Target, a phage tail terminator-like protein from Marinobacter alexandrii: MPTNNEIATALFNTLSNAALGYAISWPGLRGEDAAGNNLESFQAPTAPDSVWLEVMFMPNQGIDNGLSPNDGVVPQGIYQVSVMGRPAAGPFKLNDVADQVKALYPKNATISGLVRVQRHPYSVELQPSDDRMMVMVTIPYTG

Starting design, a 64-residue minibinder: DSDFEELLEEFLEKVAERFGKKMAKKLRKFFKELFDDDFFDEDNEEFLSNIFDYYFKLMLRIAQ

Backbone model:
Amino acid sequence: MPTNNEIATALFNTLSNAALGYAISWPGLRGEDAAGNNLESFQAPTAPDSVWLEVMFMPNQGIDNGLSPNDGVVPQGIYQVSVMGRPAAGPFKLNDVADQVKALYPKNATISGLVRVQRHPYSVELQPSDDRMMVMVTIPYTG
Amino acid sequence: DSDFEELLEEFLEKVAERFGKKMAKKLRKFFKELFDDDFFDEDNEEFLSNIFDYYFKLMLRIAQ
Repeated sequence: MPTNNEIATALFNTLSNAALGYAISWPGLRGEDAAGNNLESFQAPTAPDSVWLEVMFMPNQGIDNGLSPNDGVVPQGIYQVSVMGRPAAGPFKLNDVADQVKALYPKNATISGLVRVQRHPYSVELQPSDDRMMVMVTIPYTG
Repeated sequence: DSDFEELLEEFLEKVAERFGKKMAKKLRKFFKELFDDDFFDEDNEEFLSNIFDYYFKLMLRIAQ
């Protein structure tokens, strides 16, 4: 039964290895540039048509930096990839990138032999401000 | 009156106040669909609180 760190690694590597061509902000402010080079400190691109990805991993049972072994319990939670965009990118571009992300995690796929995608990825389009749009792709998983 | 419904309503009230009723309406539909089956335990208060706190903080950061 995989640990939450093993699950996160499998999910993050799937996105990184796909090399979609967008910078990625990983949890903890680390990231990758669009070419896949590691960044110690992620900074959102500033061009008016910028598109980038922000990742969040939300395991069930509140396991952060602590140890919480669950004998006979299958790990589960929410993995999220938010497609972020500045206004000149446009909503069709963000939805296209969101579809590329969803294609990496189809329902019932087994990621690295460790993690199963529990449901079809869900997304929602949000515009929290006039100069930023996002499409949040949410992926329920089991280990 | 599940923990999910209670926490969702608290979250959506904050969203409506800060980002407007249109945004809150979209997020209500999104979370109700996401939690519509038995996969997640609707009474896992810690997990649900963390989810709603994360989404609210994300929108605050993006709105700046």

The target site is a set of strands bearing hydrophobic residues such as M58, I78, Y122, V124 and M136, edged by loops carrying N60, R119 and P128. The binder covers it mainly with helices 2 and 3 and the loop between them. All structures and binding effects here are computed, and would need experiments to confirm them.

## Step 1

Q: In what direction, if any, would the binder edits F30H and I51L move binding?

A: Upward, by prediction, and both are kept. In helix 2, H30 still rests on target Y122 and V124 but leaves T138. In helix 3, L51 keeps target I78 and adds M58, a suitably hydrophobic partner. This step alone cannot divide the credit.

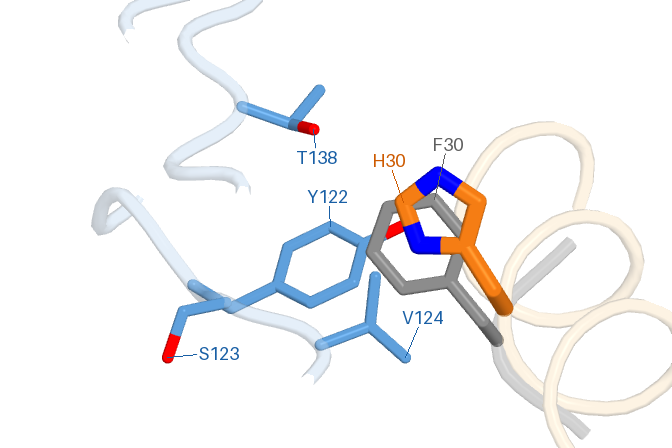
F30H beside target Y122, V124 and T138, with the old side chain gray, the new one orange and target residues blue. Dashes in these pictures mark polar contacts in a single prediction; the text follows the consensus of the predictions, so the two can differ.

## Step 2

Q: Is the I62V variant worth pursuing for binding?

A: Yes, it is predicted to bind better and is kept. Near the end of helix 3, valine meets the same target M84, P128 and R132 as isoleucine. The smaller side chain may fit more easily, but the contacts do not explain the gain.

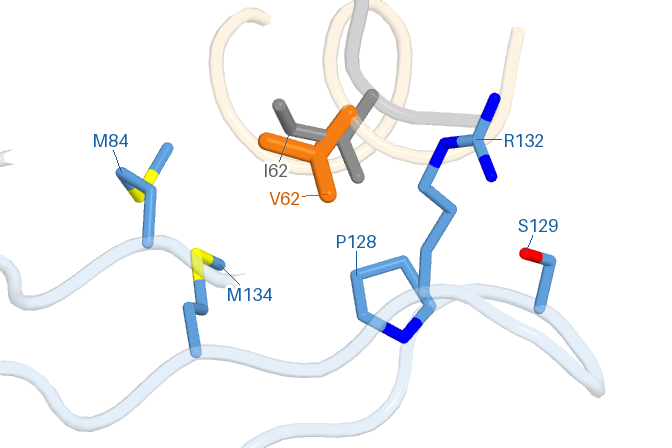
I62V beside target M84, P128 and R132.

## Step 3

Q: Does L34V reduce how well the binder holds onto the target?

A: No, the modelled hold becomes firmer, and the edit stays. This helix 2 position retains its backbone hydrogen bond to target R119 and its contact with T138, and adds Y122. Binder H30 now touches target S123 and hydrogen-bonds to T138, suggesting that the shorter valine lets the helix settle better.

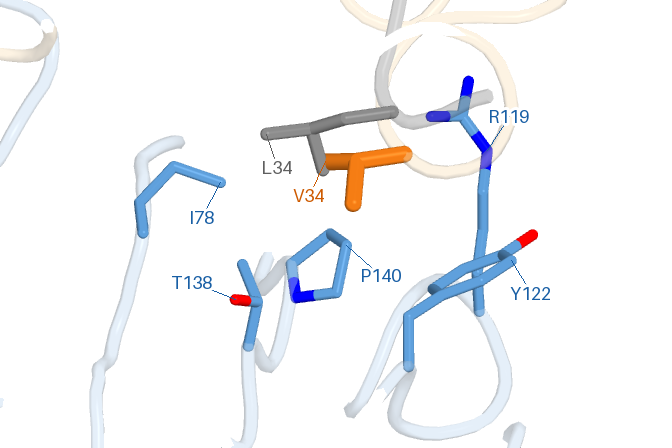
L34V beside target R119, Y122 and T138.

## Step 4

Q: Which way, if any, would M23Q, K26A, F40E and D41M move binding?

A: Upward, by prediction, so all four join the best design so far. In the loop, M41 lies against target Q76, G77 and I78, where aspartate only grazed Q76. Position 40 trades contact with target N60 for a backbone hydrogen bond to Q118. In helix 2, Q23 gives up target L126 and P128 but bonds to the Q127 backbone, while A26 loses lysine's bond to the target E125 backbone. Burying methionine may help, though no edit is isolated.

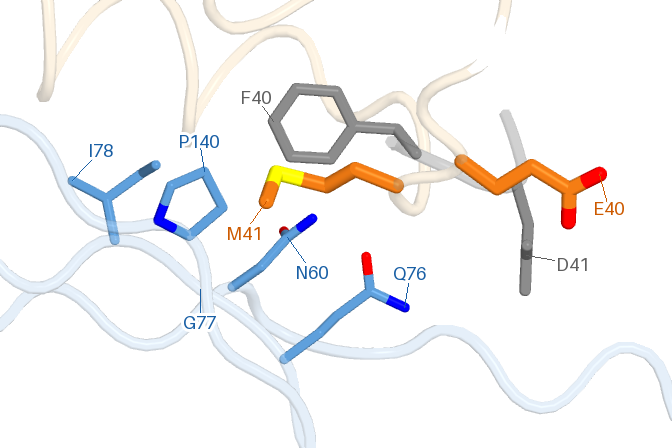
D41M and F40E near target N60, Q76 and I78, with the old binder laid onto the new pose.

## Step 5

Q: Is E33D worth pursuing?

A: Not for binding, which is predicted to be about the same, so E33 stays. Either acid rests on target Y122 from helix 2, so the extra length seems unimportant.

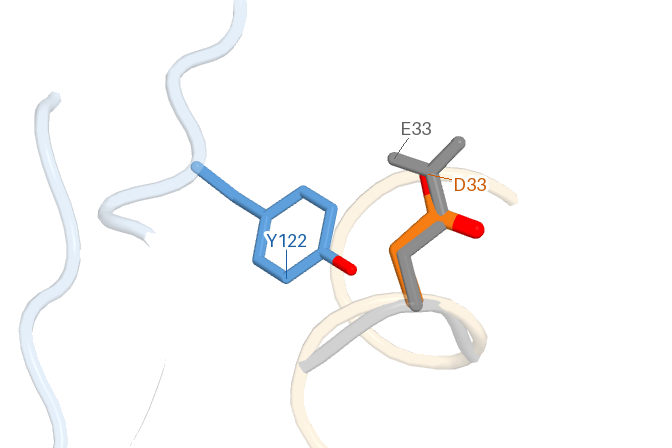
E33D beside target Y122.

## Step 6

Q: Does N50R loosen the binder's hold?

A: No, the computed hold is essentially unaffected, and N50 stays. Both side chains lean on target M58 from helix 3, and the added charge forms no salt bridge with the target.

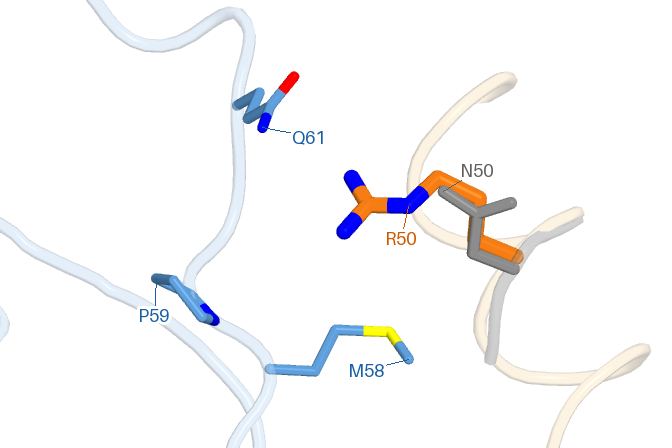
N50R beside target M58, P59 and Q61.

## Step 7

Q: In what direction, if any, would A26I, F35I, E42P and Y55Q move binding?

A: Downward, by prediction, and the set is dropped. Binder I26 gains target V124 and L126, and I35 keeps target I78. However, the loop's P42 loses backbone hydrogen bonds to target N60 and Q76, and Q55 bonds to target Q80 instead of T138. Proline, which lacks a backbone NH and restricts the loop, is one plausible cause.

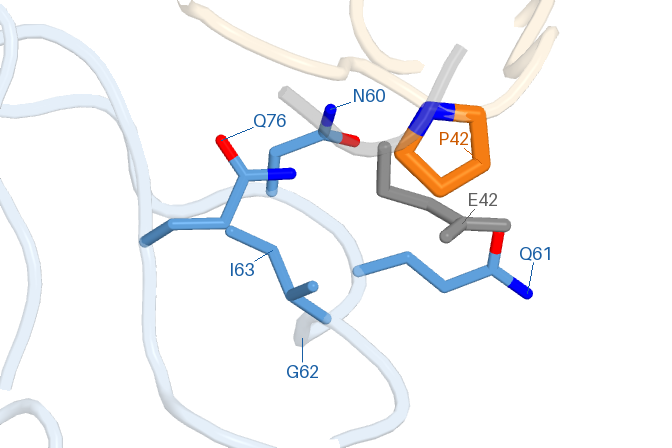
E42P beside target N60, Q61 and Q76.

## Step 8

Q: Is the variant with H30V, E40N, F47L and R61K worth pursuing?

A: No, it is predicted to bind worse. Binder V30 loses the hydrogen bond to target T138, and N40 the one to target Q118. In helix 3, F47 spans target M58, P59, N60, G77 and I78, whereas leucine reaches only M58. Binder K61 preserves the salt bridge to target E54. Any of the losses could matter.

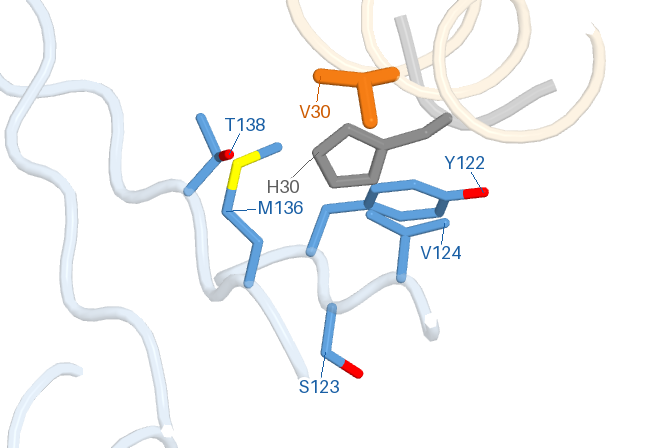
H30V beside target Y122, V124 and T138.

## Step 9

Q: Do Q23E, E40K, N44T and L51F reduce the binder's hold?

A: Yes, the predicted hold is greatly reduced, and none is kept. Binder T44 loses the loop's hydrogen bond to target N60, and K40 shifts its backbone bond from target Q118 to Q76. Binder E23 still bonds to target Q127, and F51 still meets target M58 and I78. The lost bond, new charges or extra bulk could each contribute.

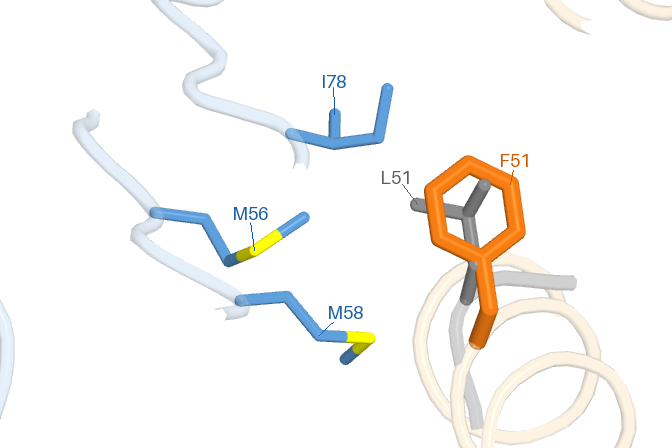
L51F beside target M56, M58 and I78.

## Step 10

Q: Which way, if any, would L60E move binding?

A: Neither way; predicted binding stays put, and L60 remains. This helix 3 position makes no lasting contact with the target as either residue, which probably explains its tolerance.

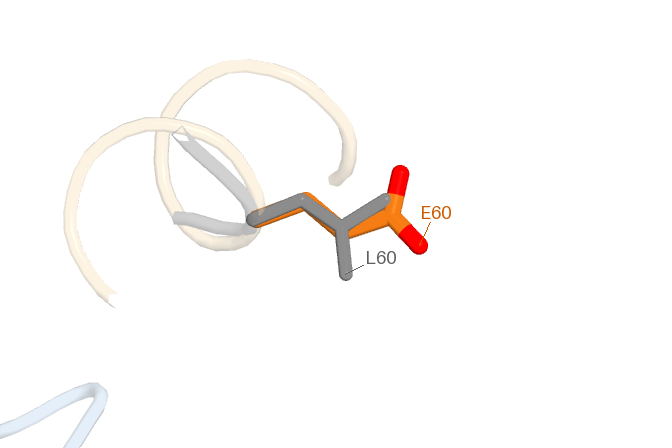
L60E, with no target residue close enough to draw.

## Step 11

Q: Is L51V worth pursuing?

A: Not for binding, which is computed to be about unchanged, so L51 stays. Valine keeps target M58 but falls short of I78. Binder Y54 picks up target M58, perhaps compensating.

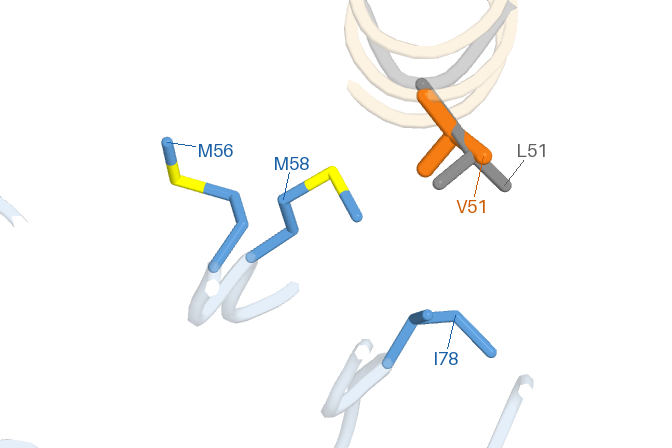
L51V beside target M56, M58 and I78.

## Step 12

Q: Do H30F, F39L, M41H and E42M weaken the hold?

A: Yes, the modelled hold is far weaker, and the set is dropped. Binder F30 touches target T138 without a hydrogen bond, while L39 keeps target Q118, R119 and P140. Binder H41 trades target G77 and I78 for I63, and M42 replaces backbone bonds to target N60 and Q76 with packing against Q76 and G77. Lost polar contacts may be responsible, but the edits are confounded.

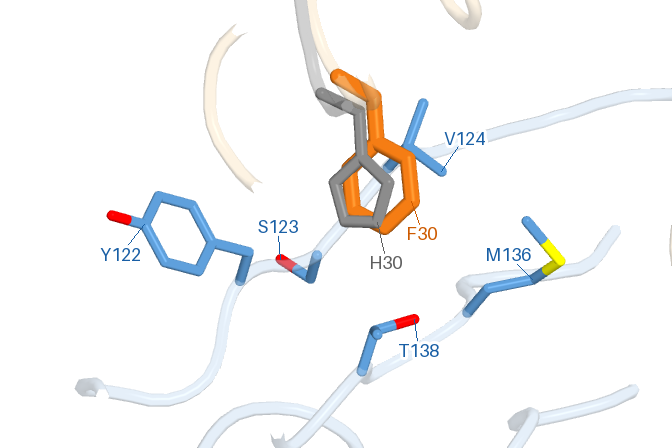
H30F beside target Y122, V124 and T138.

## Step 13

Q: In what direction, if any, would F31Y move binding?

A: Downward, by prediction, so F31 stays. This helix 2 phenylalanine has no persistent target contact, and tyrosine only brushes target M136. Binder Y55 switches its hydrogen bond from target T138 to Q80, so the added hydroxyl may disturb nearby packing.

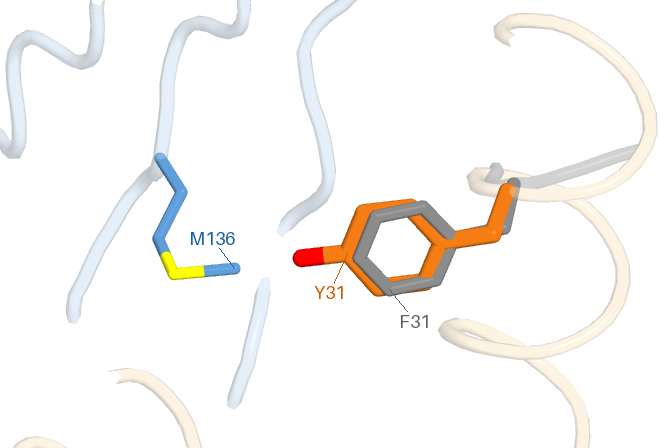
F31Y beside target M136.

## Step 14

Q: Is F19H worth pursuing?

A: Not for binding, which is predicted to be much the same, so F19 stays. Both rings rest on target P128 from helix 1. Histidine adds a hydrogen bond to that residue's backbone, which may only repay the cost of shedding water.

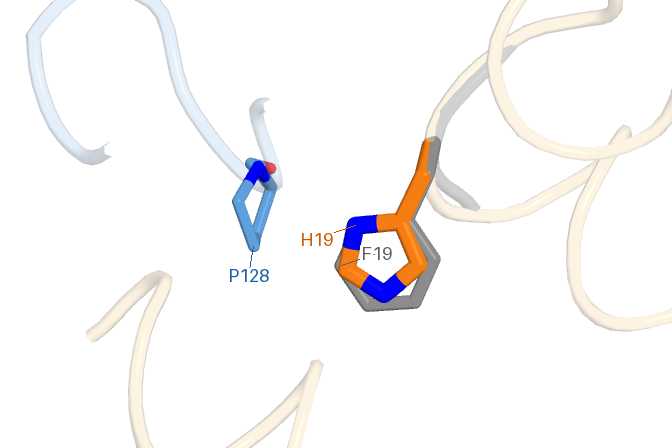
F19H beside target P128.

## Step 15

Q: Does H30F alone reduce the binder's hold?

A: Yes, the predicted hold falls sharply, and H30 stays. Phenylalanine still covers target Y122, S123 and V124, but cannot hydrogen-bond to the T138 hydroxyl. The binder loop also loses backbone bonds to target Q118 and N60. This isolates position 30 and suggests that it needs a polar ring, consistent with steps 1, 8 and 12.

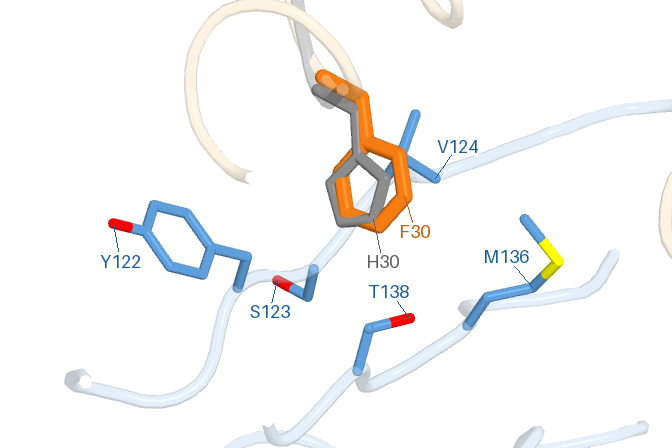
H30F beside target Y122, S123, V124 and T138.

## Step 16

Q: Which way, if any, would E40Y move binding?

A: In no clear direction, by prediction, so E40 stays. Tyrosine gains target I63 and moves the backbone bond from target Q118 to Q76, while binder M41 and E42 lose some contacts. These gains and losses may cancel.

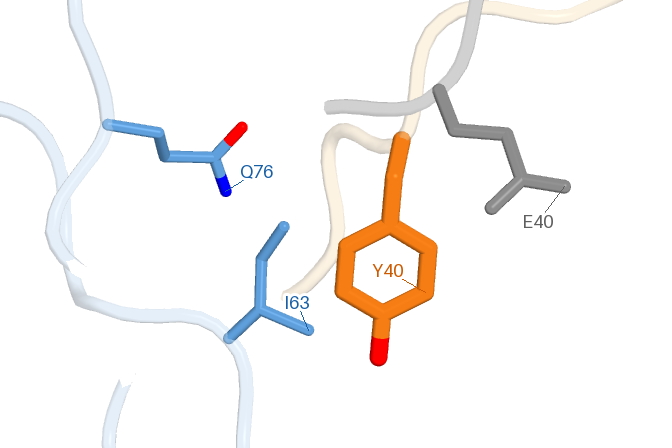
E40Y beside target I63 and Q76.

## Step 17

Q: Is K25R with N50R worth pursuing?

A: Not for binding, which is expected to be about the same, and neither is kept. Position 25 in helix 2 has no stable target partner before or after, and position 50 keeps target M58.

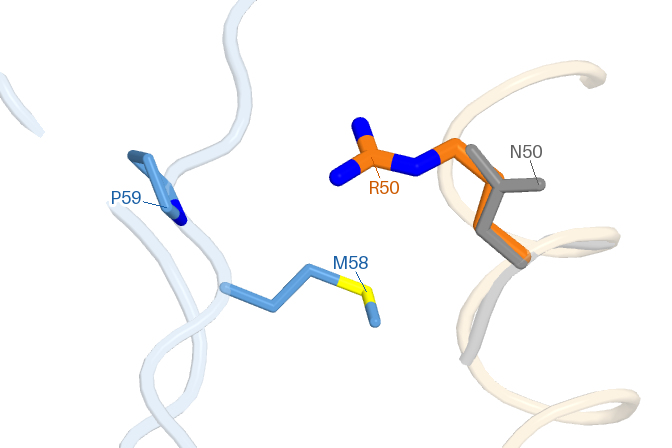
N50R beside target M58 and P59.

## Step 18

Q: Does F35M loosen the hold?

A: No, the computed hold is about the same, and F35 stays. In the loop, methionine leaves target I78 and only grazes R119, while binder F39 loses target Q118, R119 and P140. New hydrogen bonds from binder E33, V34 and D38 may make up the difference.

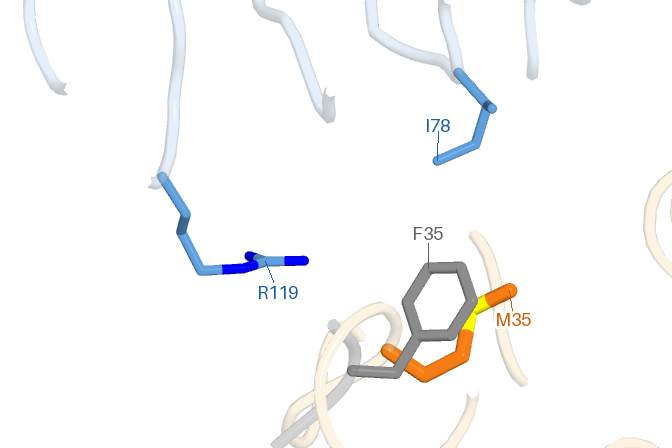
F35M beside target I78 and R119.

## Step 19

Q: In what direction, if any, would D38Q and N50R move binding?

A: None; predicted binding stays put, and neither is kept. Loop position 38 has no lasting target contact as either residue, and R50 again simply rests on target M58.

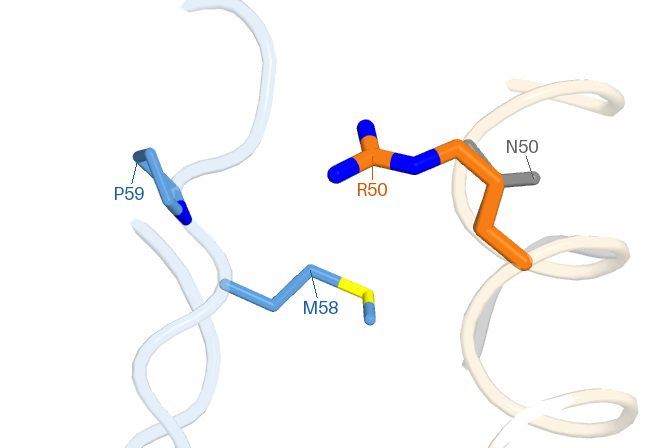
N50R beside target M58 and P59.

## What the target wants

The best design overall comes from step 4. It carries M23Q, K26A, F30H, L34V, F40E, D41M, I51L and I62V, and is predicted to bind far better than the start, with a confidently modelled interface.

Final design: DSDFEELLEEFLEKVAERFGKKQAKALRKHFKEVFDDDFEMEDNEEFLSNLFDYYFKLMLRVAQ

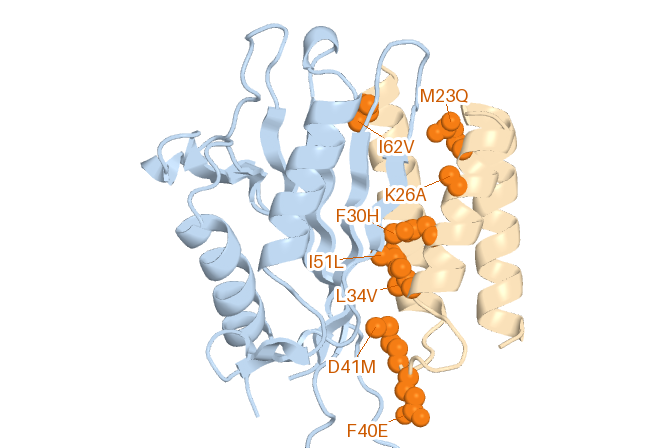
The final complex, with the target pale blue, the binder pale orange and side chains that differ from the start as orange spheres.

The predictions most clearly favor histidine at binder position 30, packing on target Y122 and V124 while hydrogen-bonding to T138. They also favor compact valines at 34, against target Y122 and T138, and at 62, against target M84 and P128.

With less certainty, since the edits are grouped, they favor methionine at 41 and phenylalanine at 47 over target I78, tyrosine at 55 against target M136, and loop residues at 42 and 44 that can hydrogen-bond to target N60. An aliphatic side chain at 51 suits target M58. Binder positions 19, 25, 33, 35, 38, 50 and 60 tolerate some change without predicted gain, as does 40 with tyrosine.

The predictions disfavor phenylalanine at 30 above all, and tyrosine at 31. More tentatively, they argue against proline at 42, a smaller side chain at 47 and an aromatic ring at 51.